Nanobody substitutions against a bacterial 4Fe-4S ferredoxin-type protein

The starting design is a 124-residue nanobody (VHH) that rests its CDR2 and CDR3 loops on a bacterial 4Fe-4S ferredoxin-type domain-containing protein. All structures and binding outcomes here are computed predictions, not measurements. Numbering runs sequentially along each chain, without an antibody numbering scheme.

Target: MTVQNKGIKVENCGKGRADWYLYTELCKGCGLCITKCPINKKGENCLQWSKEVGLYATPAVQPDPEKCIACGTCELLCPDSAIRIEKK

Starting design: QVQLQESGGGLVQAGGSLRLSCAASGRISSNYNMGWFRQAPGKEREFVAAIRRKYGAKYDADSVKGRFAISRDNAKNTVYLQMNSLKPEDTAVYYCAADNSKLLPRYPEDYTYWGQGTQVTVSS

This is the structural model for those sequences.
Amino acid sequence: MTVQNKGIKVENCGKGRADWYLYTELCKGCGLCITKCPINKKGENCLQWSKEVGLYATPAVQPDPEKCIACGTCELLCPDSAIRIEKK
Amino acid sequence: QVQLQESGGGLVQAGGSLRLSCAASGRISSNYNMGWFRQAPGKEREFVAAIRRKYGAKYDADSVKGRFAISRDNAKNTVYLQMNSLKPEDTAVYYCAADNSKLLPRYPEDYTYWGQGTQVTVSS
């Protein structure tokens, strides 16, 4: 059952590898996705805090669409299931 | 140092389609975001859609999702807004905007360069 459709959809993220979604109404702003993003761990600034706000008016996230590699780590690890990646 | 010129606005019947164009000139690189905002009388300027020129990453507002499509032609330094299934509520002045931030911003204050606007009127 698709419960939530509100949020951010970044089409052609990862140089066209995926569409990236954040369901802002589910995101509690924990920052785990930023910490665990492989590109961020390499010292590049891909997944980052944005001006979007989540469930508790906490900062939400958005990827740099050119640095993202569409690996799915953020989708897998989000404790609130707020991130979806649709690979192309 | 970047100038934006919108075109393609006009009067159209509800259910119809219209394509807006925004030609950019000046020192614009593939790293720029370009997007569309709209402002109806008595309302604040509202985000419609944005596209990153380099690889075409894009996102659109929920209110137009499935009906409007942003695209670009980098050889012409132009972005397009294809508007389908138009409704009277889409009546507004449509503004082109550009910025060079790393994310795809959706707030007017995030955009540095603006066009003069083109009127779109949707009659019932």

In CDR2, R52 forms a salt bridge with the target's E66, and K54 and Y55 lie against that same glutamate. The binder's G56 through Y59 run past the target's N12, P65, E11 and I8, with K58 pairing backbone to backbone with E11. Just beyond, framework D60 sits near the like charge of E11. In CDR3, L103 and L104 meet the target around Q62, while R106 and D110 form salt bridges with the target's E52 and K51, respectively. Each step applies script-chosen substitutions to the working design, the best one so far.

Step 1 puts G56→D and Y59→L in the binder, likely making it a poorer binder than the working design. Before the change, G56 hydrogen-bonds through its backbone to the target's N12, and Y59 touches the target's I8 and hydrogen-bonds to its E52. The variant has no reliable pose. Aspartate may crowd a spot suited to glycine, and leucine has no side-chain hydrogen bond to offer, so either could be responsible.

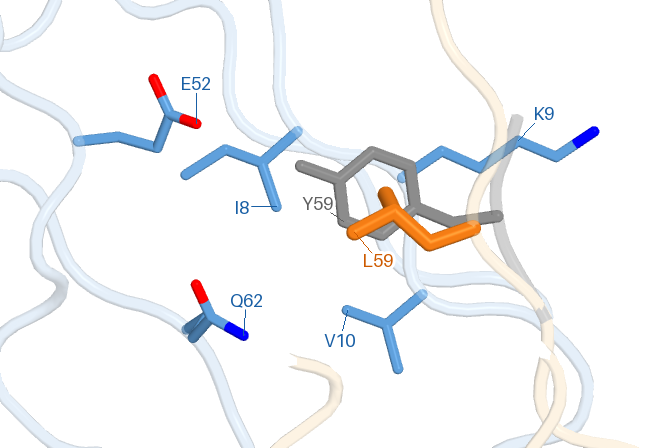
Y59→L near the target's I8, V10, E52 and Q62, with the old side chain in gray, the new one in orange and target residues in blue. Throughout, dashed lines are the polar contacts of just the one model drawn; the discussion ignores those that don't recur across predictions.

In step 2, predicted binding after R52→N and L103→I is weaker. Asparagine is short and neutral, so it cannot reproduce the salt bridge from R52 to the target's E66. Isoleucine keeps the hydrophobic character of L103, which lies on the target's Q48, S50 and Q62. The lost charge is the more obvious suspect, but the variant's placement is too uncertain to confirm it.

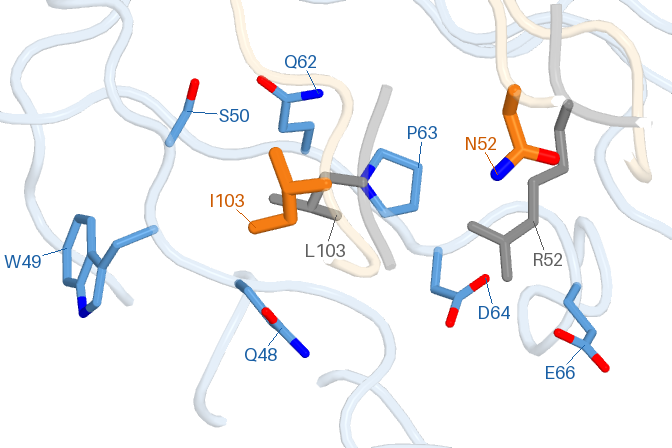
R52→N and L103→I with the target's Q48, S50, Q62 and E66.

Step 3 tries R52→K and A57→P, and predicted binding goes down. Lysine keeps a positive charge for the target's E66 but lacks arginine's broad hydrogen-bonding head. Proline replaces a small residue nestled against the target's P65 and may strain the backbone next to the binder's G56 and K58. No dependable pose emerges to separate these possibilities.

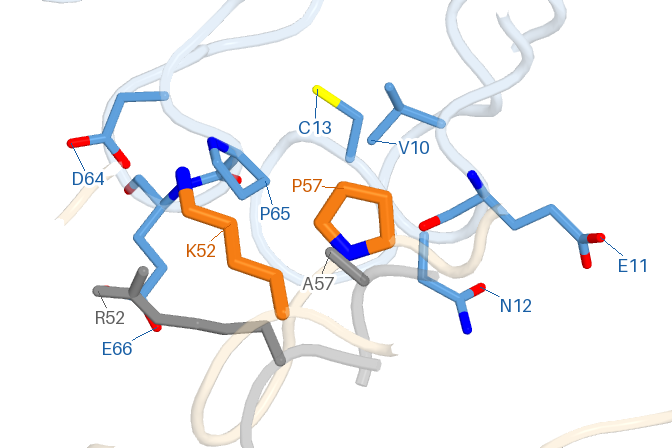
R52→K and A57→P laid onto the earlier design's pose, near the target's E11, N12, P65 and E66.

Carrying A57→Y and L103→Y in step 4, the binder is predicted to hold the target more weakly than the working design does. Both original side chains already touch the target, A57 at P65 and L103 at Q48, S50 and Q62. Aromatic rings may be too bulky for these places, though the model cannot position the variant well enough to show a clash.

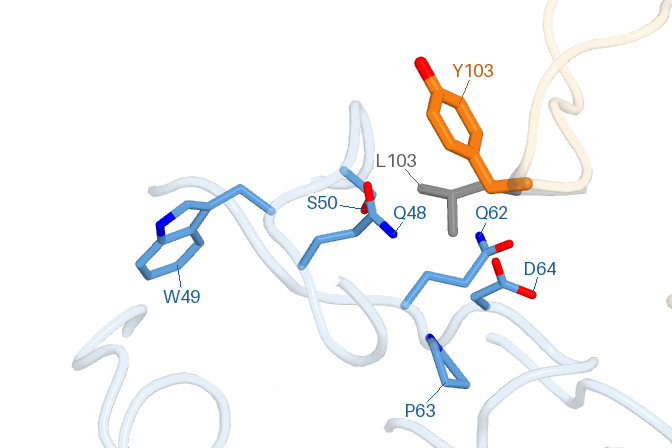
L103→Y laid onto the earlier design's pose, beside the target's Q48, S50 and Q62.

When K102→H and Y107→K are introduced in step 5, predicted binding is weakened. K102 only grazes the target's D64 and P65, so it has little contact to lose. Y107 rests on the target's K51, and a lysine there would exchange a ring for a like charge. That repulsion is plausible but unseen, since the variant does not settle into a clear pose.

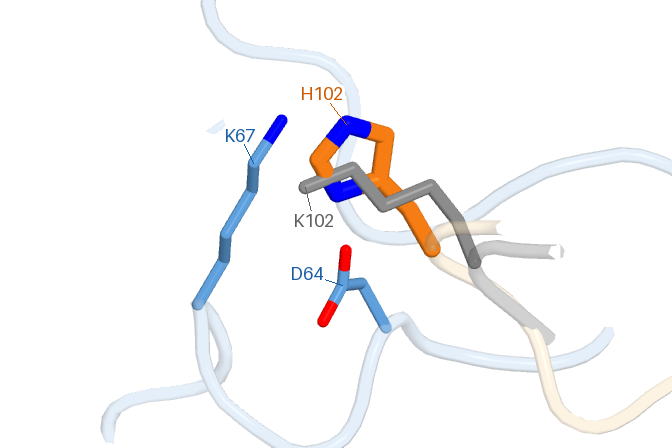
K102→H near the target's D64 and K67.

Step 6 makes R52→S and K58→T, likely giving a poorer binder. Serine gives up the salt bridge to the target's E66. Threonine could in principle keep the backbone pairing with the target's E11, but it lacks the long, positive side chain that K58 lays against that glutamate. Without a trustworthy pose, the loss of charge facing acidic residues remains an inferred cause.

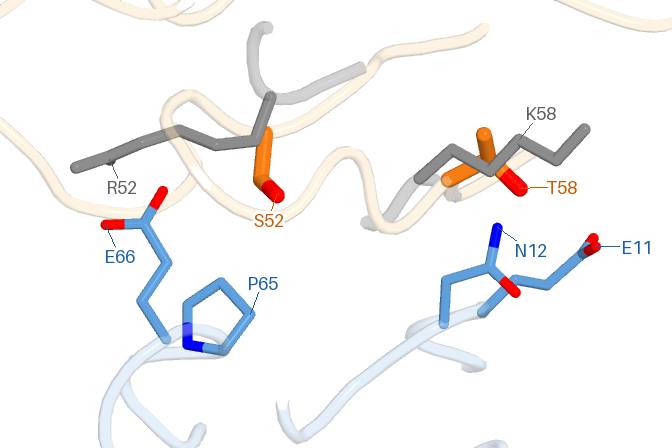
R52→S and K58→T laid onto the earlier design's pose, near the target's E11 and E66.

In step 7, binding after K54→R and R106→D is computed to be weaker. Arginine preserves the charge of K54 beside the target's E66. Aspartate reverses that of R106, putting an acid where there was a salt bridge to the target's E52. The reversal seems the likelier problem, although the changes come together and the resulting arrangement is unresolved.

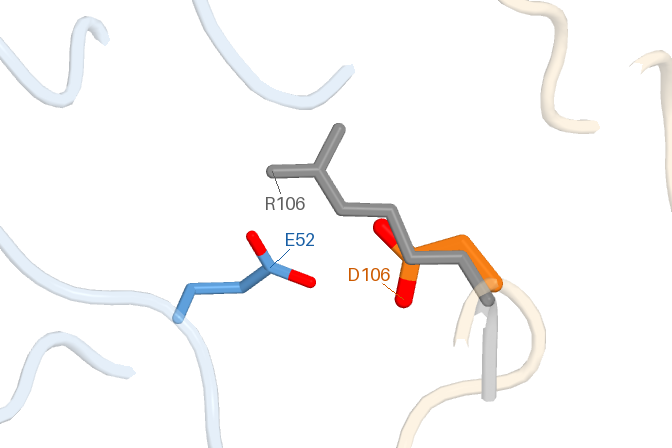
R106→D laid onto the earlier design's pose, opposite the target's E52.

Step 8 brings Y59→Q and K102→S, and predicted binding goes up. Q59 leaves the tyrosine's target partners, I8 and E52, to lie against V10 and hydrogen-bond to the target's Q62. S102 replaces a marginal lysine contact with a hydrogen bond to the target's Q48. Elsewhere, the binder's E109 gains a salt bridge with the target's K51, while L103 slips off the target's S50 and L104 loses its backbone hydrogen bond to Q62. The new polar contacts appear to outweigh the losses, though neither substitution can be credited alone. Both are carried into the working design.

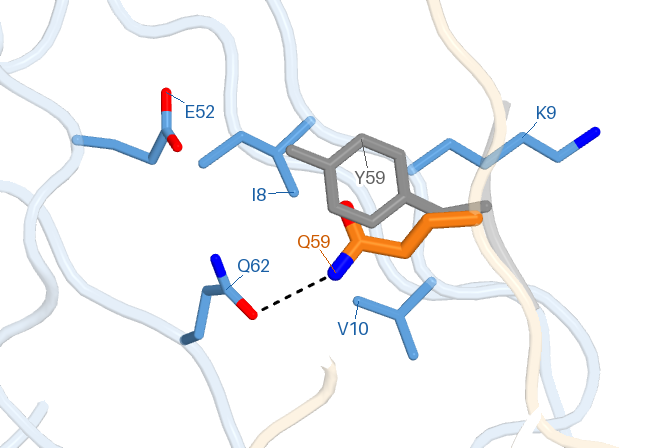
Y59→Q among the target's I8, K9, V10, E52 and Q62.

Carrying L104→F and R106→K in step 9, the binder forms a weaker modelled interaction than the working design. Where L104 only brushes the target's V10 and Q62, F104 presses on V10 and P65 and restores the backbone hydrogen bond to Q62. K106 keeps the salt bridge to the target's E52, and Q59 picks up the target's K9. However, K54 loses touch with the target's E66, and E109 loses its salt bridge to the target's K51. Closer contact at one spot may be costing contacts elsewhere, and the pair is dropped.

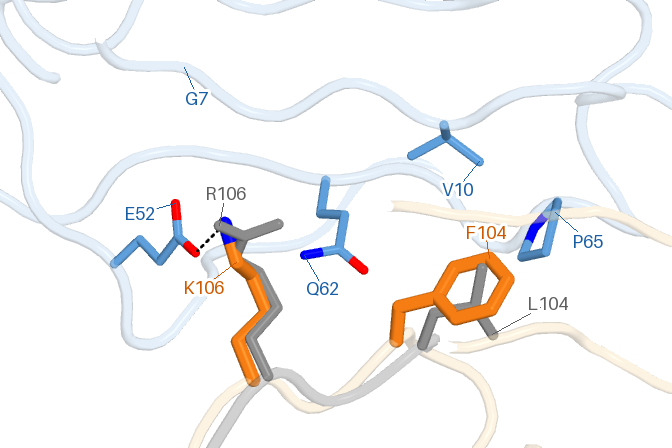
L104→F and R106→K with the target's V10, E52, Q62 and P65.

When K54→E and L103→S are introduced in step 10, predicted binding is greatly weakened. Glutamate brings a negative charge to where K54 meets the target's E66. Serine removes most of the side chain that now covers the target's Q48, Q62 and P63. Repulsion and lost packing could both contribute, but the model finds no convincing fit to inspect.

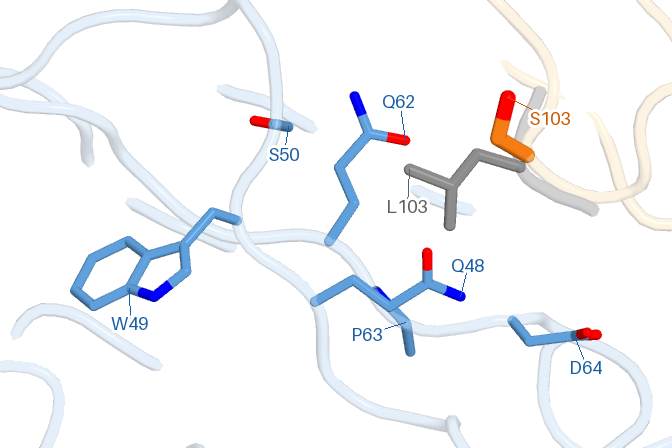
L103→S laid onto the earlier design's pose, by the target's Q48, Q62 and P63.

Step 11 puts R52→A and K58→E in the binder, likely making it a far poorer binder. Alanine removes the salt bridge to the target's E66, and E58 would face the target's E11, which already has the binder's D60 nearby. The docking becomes uncertain. Every replacement of R52 so far accompanies a predicted loss, which suggests the arginine matters, though none isolates it.

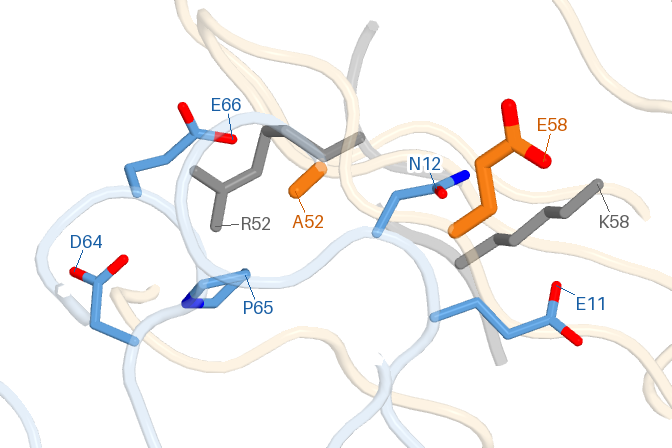
R52→A and K58→E near the target's E11, D64 and E66.

In step 12, predicted binding after Y55→L and G56→S is much weaker. Y55 spans the target's K15 and E66, which leucine may cover less well. Serine adds a side chain where the G56 backbone bonds to the target's N12. As in step 1, the glycine may be needed for close approach or for the loop's turn, but no firm pose is available to check.

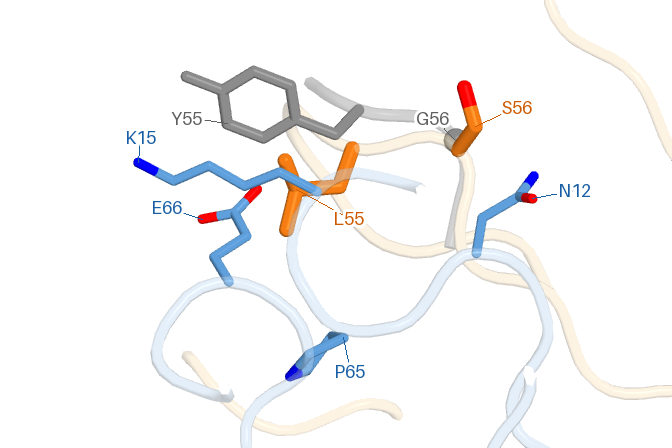
Y55→L and G56→S laid onto the earlier design's pose, near the target's N12, K15 and E66.

Step 13 tries G56→N and E109→Y, and predicted binding goes down sharply. Asparagine again adds bulk by the target's N12, while tyrosine cannot keep the salt bridge from E109 to the target's K51. The variant cannot be placed with confidence. Aspartate, serine and asparagine at the binder's position 56 all fare badly, although each has a companion substitution.

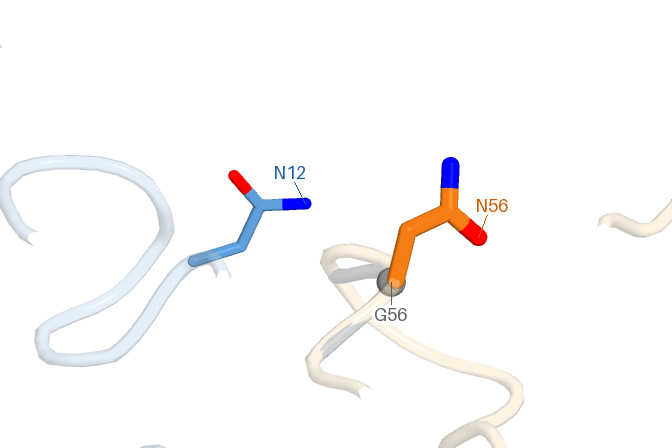
G56→N beside the target's N12.

Carrying K54→M and L104→N in step 14, the binder is expected to engage the target far more weakly. Methionine has roughly the reach of K54 but no charge to complement the target's E66. Asparagine puts a polar group where L104 lightly touches the target's V10 and Q62. The pose is indeterminate, and these modest original contacts do not explain so large a drop.

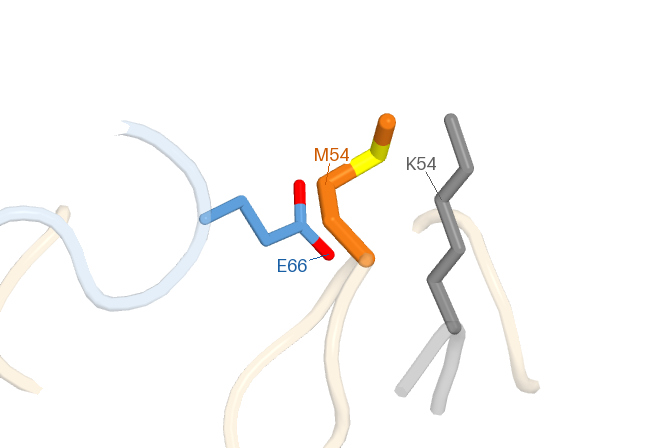
K54→M laid onto the earlier design's pose, next to the target's E66.

When K54→L and E109→R are introduced in step 15, computed binding is severely weakened. Leucine removes the positive charge beside the target's E66, and arginine would turn attraction to the target's K51 into repulsion. Again no credible pose results. Charge may matter at the binder's position 54, but the arginine variant in step 7 also loses, and the companion substitutions could account for these results.

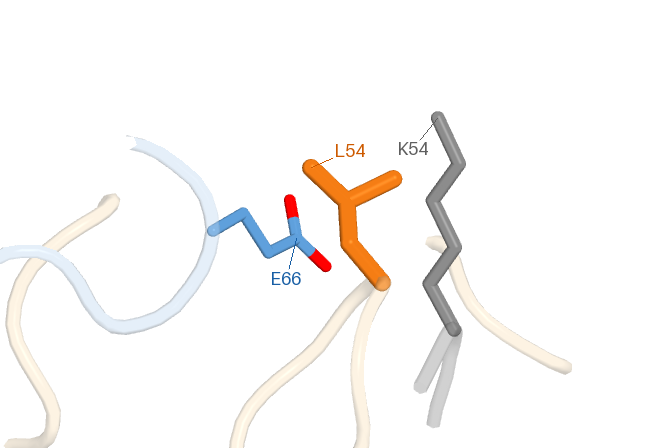
K54→L laid onto the earlier design's pose, next to the target's E66.

Step 16 puts Q59→T alone in the binder, likely making it a better binder than the working design. Threonine gives up glutamine's contacts with the target's V10 and Q62 and hydrogen-bonds to the backbone of the target's K9. The binder's L104 regains its backbone bond to Q62, and D60 is no longer close to the target's E11, although R106 lies less snugly on the target's E52. A short polar side chain seems to suit this strand, and it may leave Q62 free for CDR3. The gain belongs to this substitution, which is carried forward.

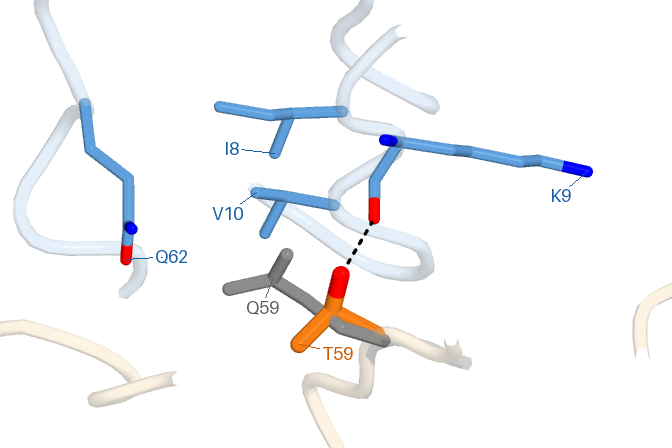
Q59→T alongside the target's I8, K9, V10 and Q62.

In step 17, predicted binding after L103→I and L104→I is stronger. I103 stays on the target's Q48 and Q62 but lets go of P63. I104 keeps the backbone bond to Q62 and adds contact with the target's P65. The binder's R52 gains a salt bridge with the target's D64, and R106 settles back on the target's E52, though D60 returns close to E11. The branched side chains may seat the loop better, and both are kept. L103→I also appears in the weaker variant of step 2, so that loss may stem from R52→N or from the different background.

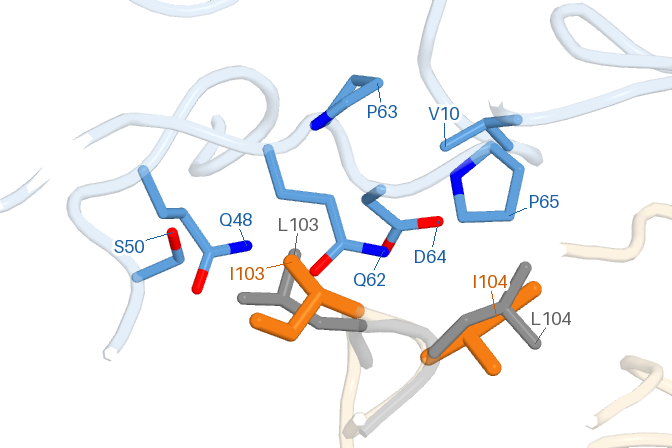
L103→I and L104→I against the target's Q48, Q62, P63 and P65.

The best design overall combines Y59→T, K102→S, L103→I and L104→I. It is predicted to bind far better than the starting design, with moderate confidence in the modelled interface.

Final design: QVQLQESGGGLVQAGGSLRLSCAASGRISSNYNMGWFRQAPGKEREFVAAIRRKYGAKTDADSVKGRFAISRDNAKNTVYLQMNSLKPEDTAVYYCAADNSSIIPRYPEDYTYWGQGTQVTVSS

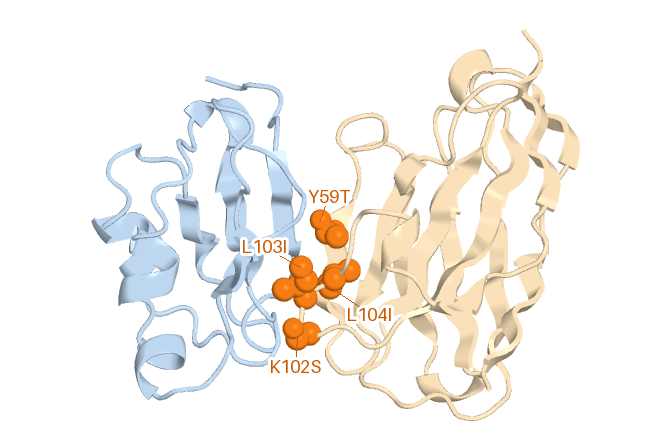
The whole final complex, with the target in pale blue, the binder in pale orange and the side chains that differ from the start as orange spheres.

For this target, the predictions favor a CDR2 that offers positive charge to acidic residues and stays close to the target's backbone. The binder's R52 reaches the target's D64 and E66, K54 and Y55 flank E66, and K58 pairs with E11. Small residues are favored at G56 and A57, against the target's N12 and P65. The only isolated gain is threonine at the binder's position 59, bonding to the backbone of the target's K9.

In CDR3, the predictions favor a small polar residue at 102 for the target's Q48, followed by branched hydrophobic residues at 103 and 104 over the target's Q48, Q62 and P65. The target's K51 and E52 are met by complementary charges, R106 for E52 and E109 and D110 for K51, with the ring of Y107 lying across both.

The predictions disfavor removing or reversing the binder's charges, adding a side chain at its position 56, and placing aromatic rings at 57, 103 or 104. All of these cautions come from paired substitutions, mostly without a clear pose, so they are less certain for any single position than for the overall pattern.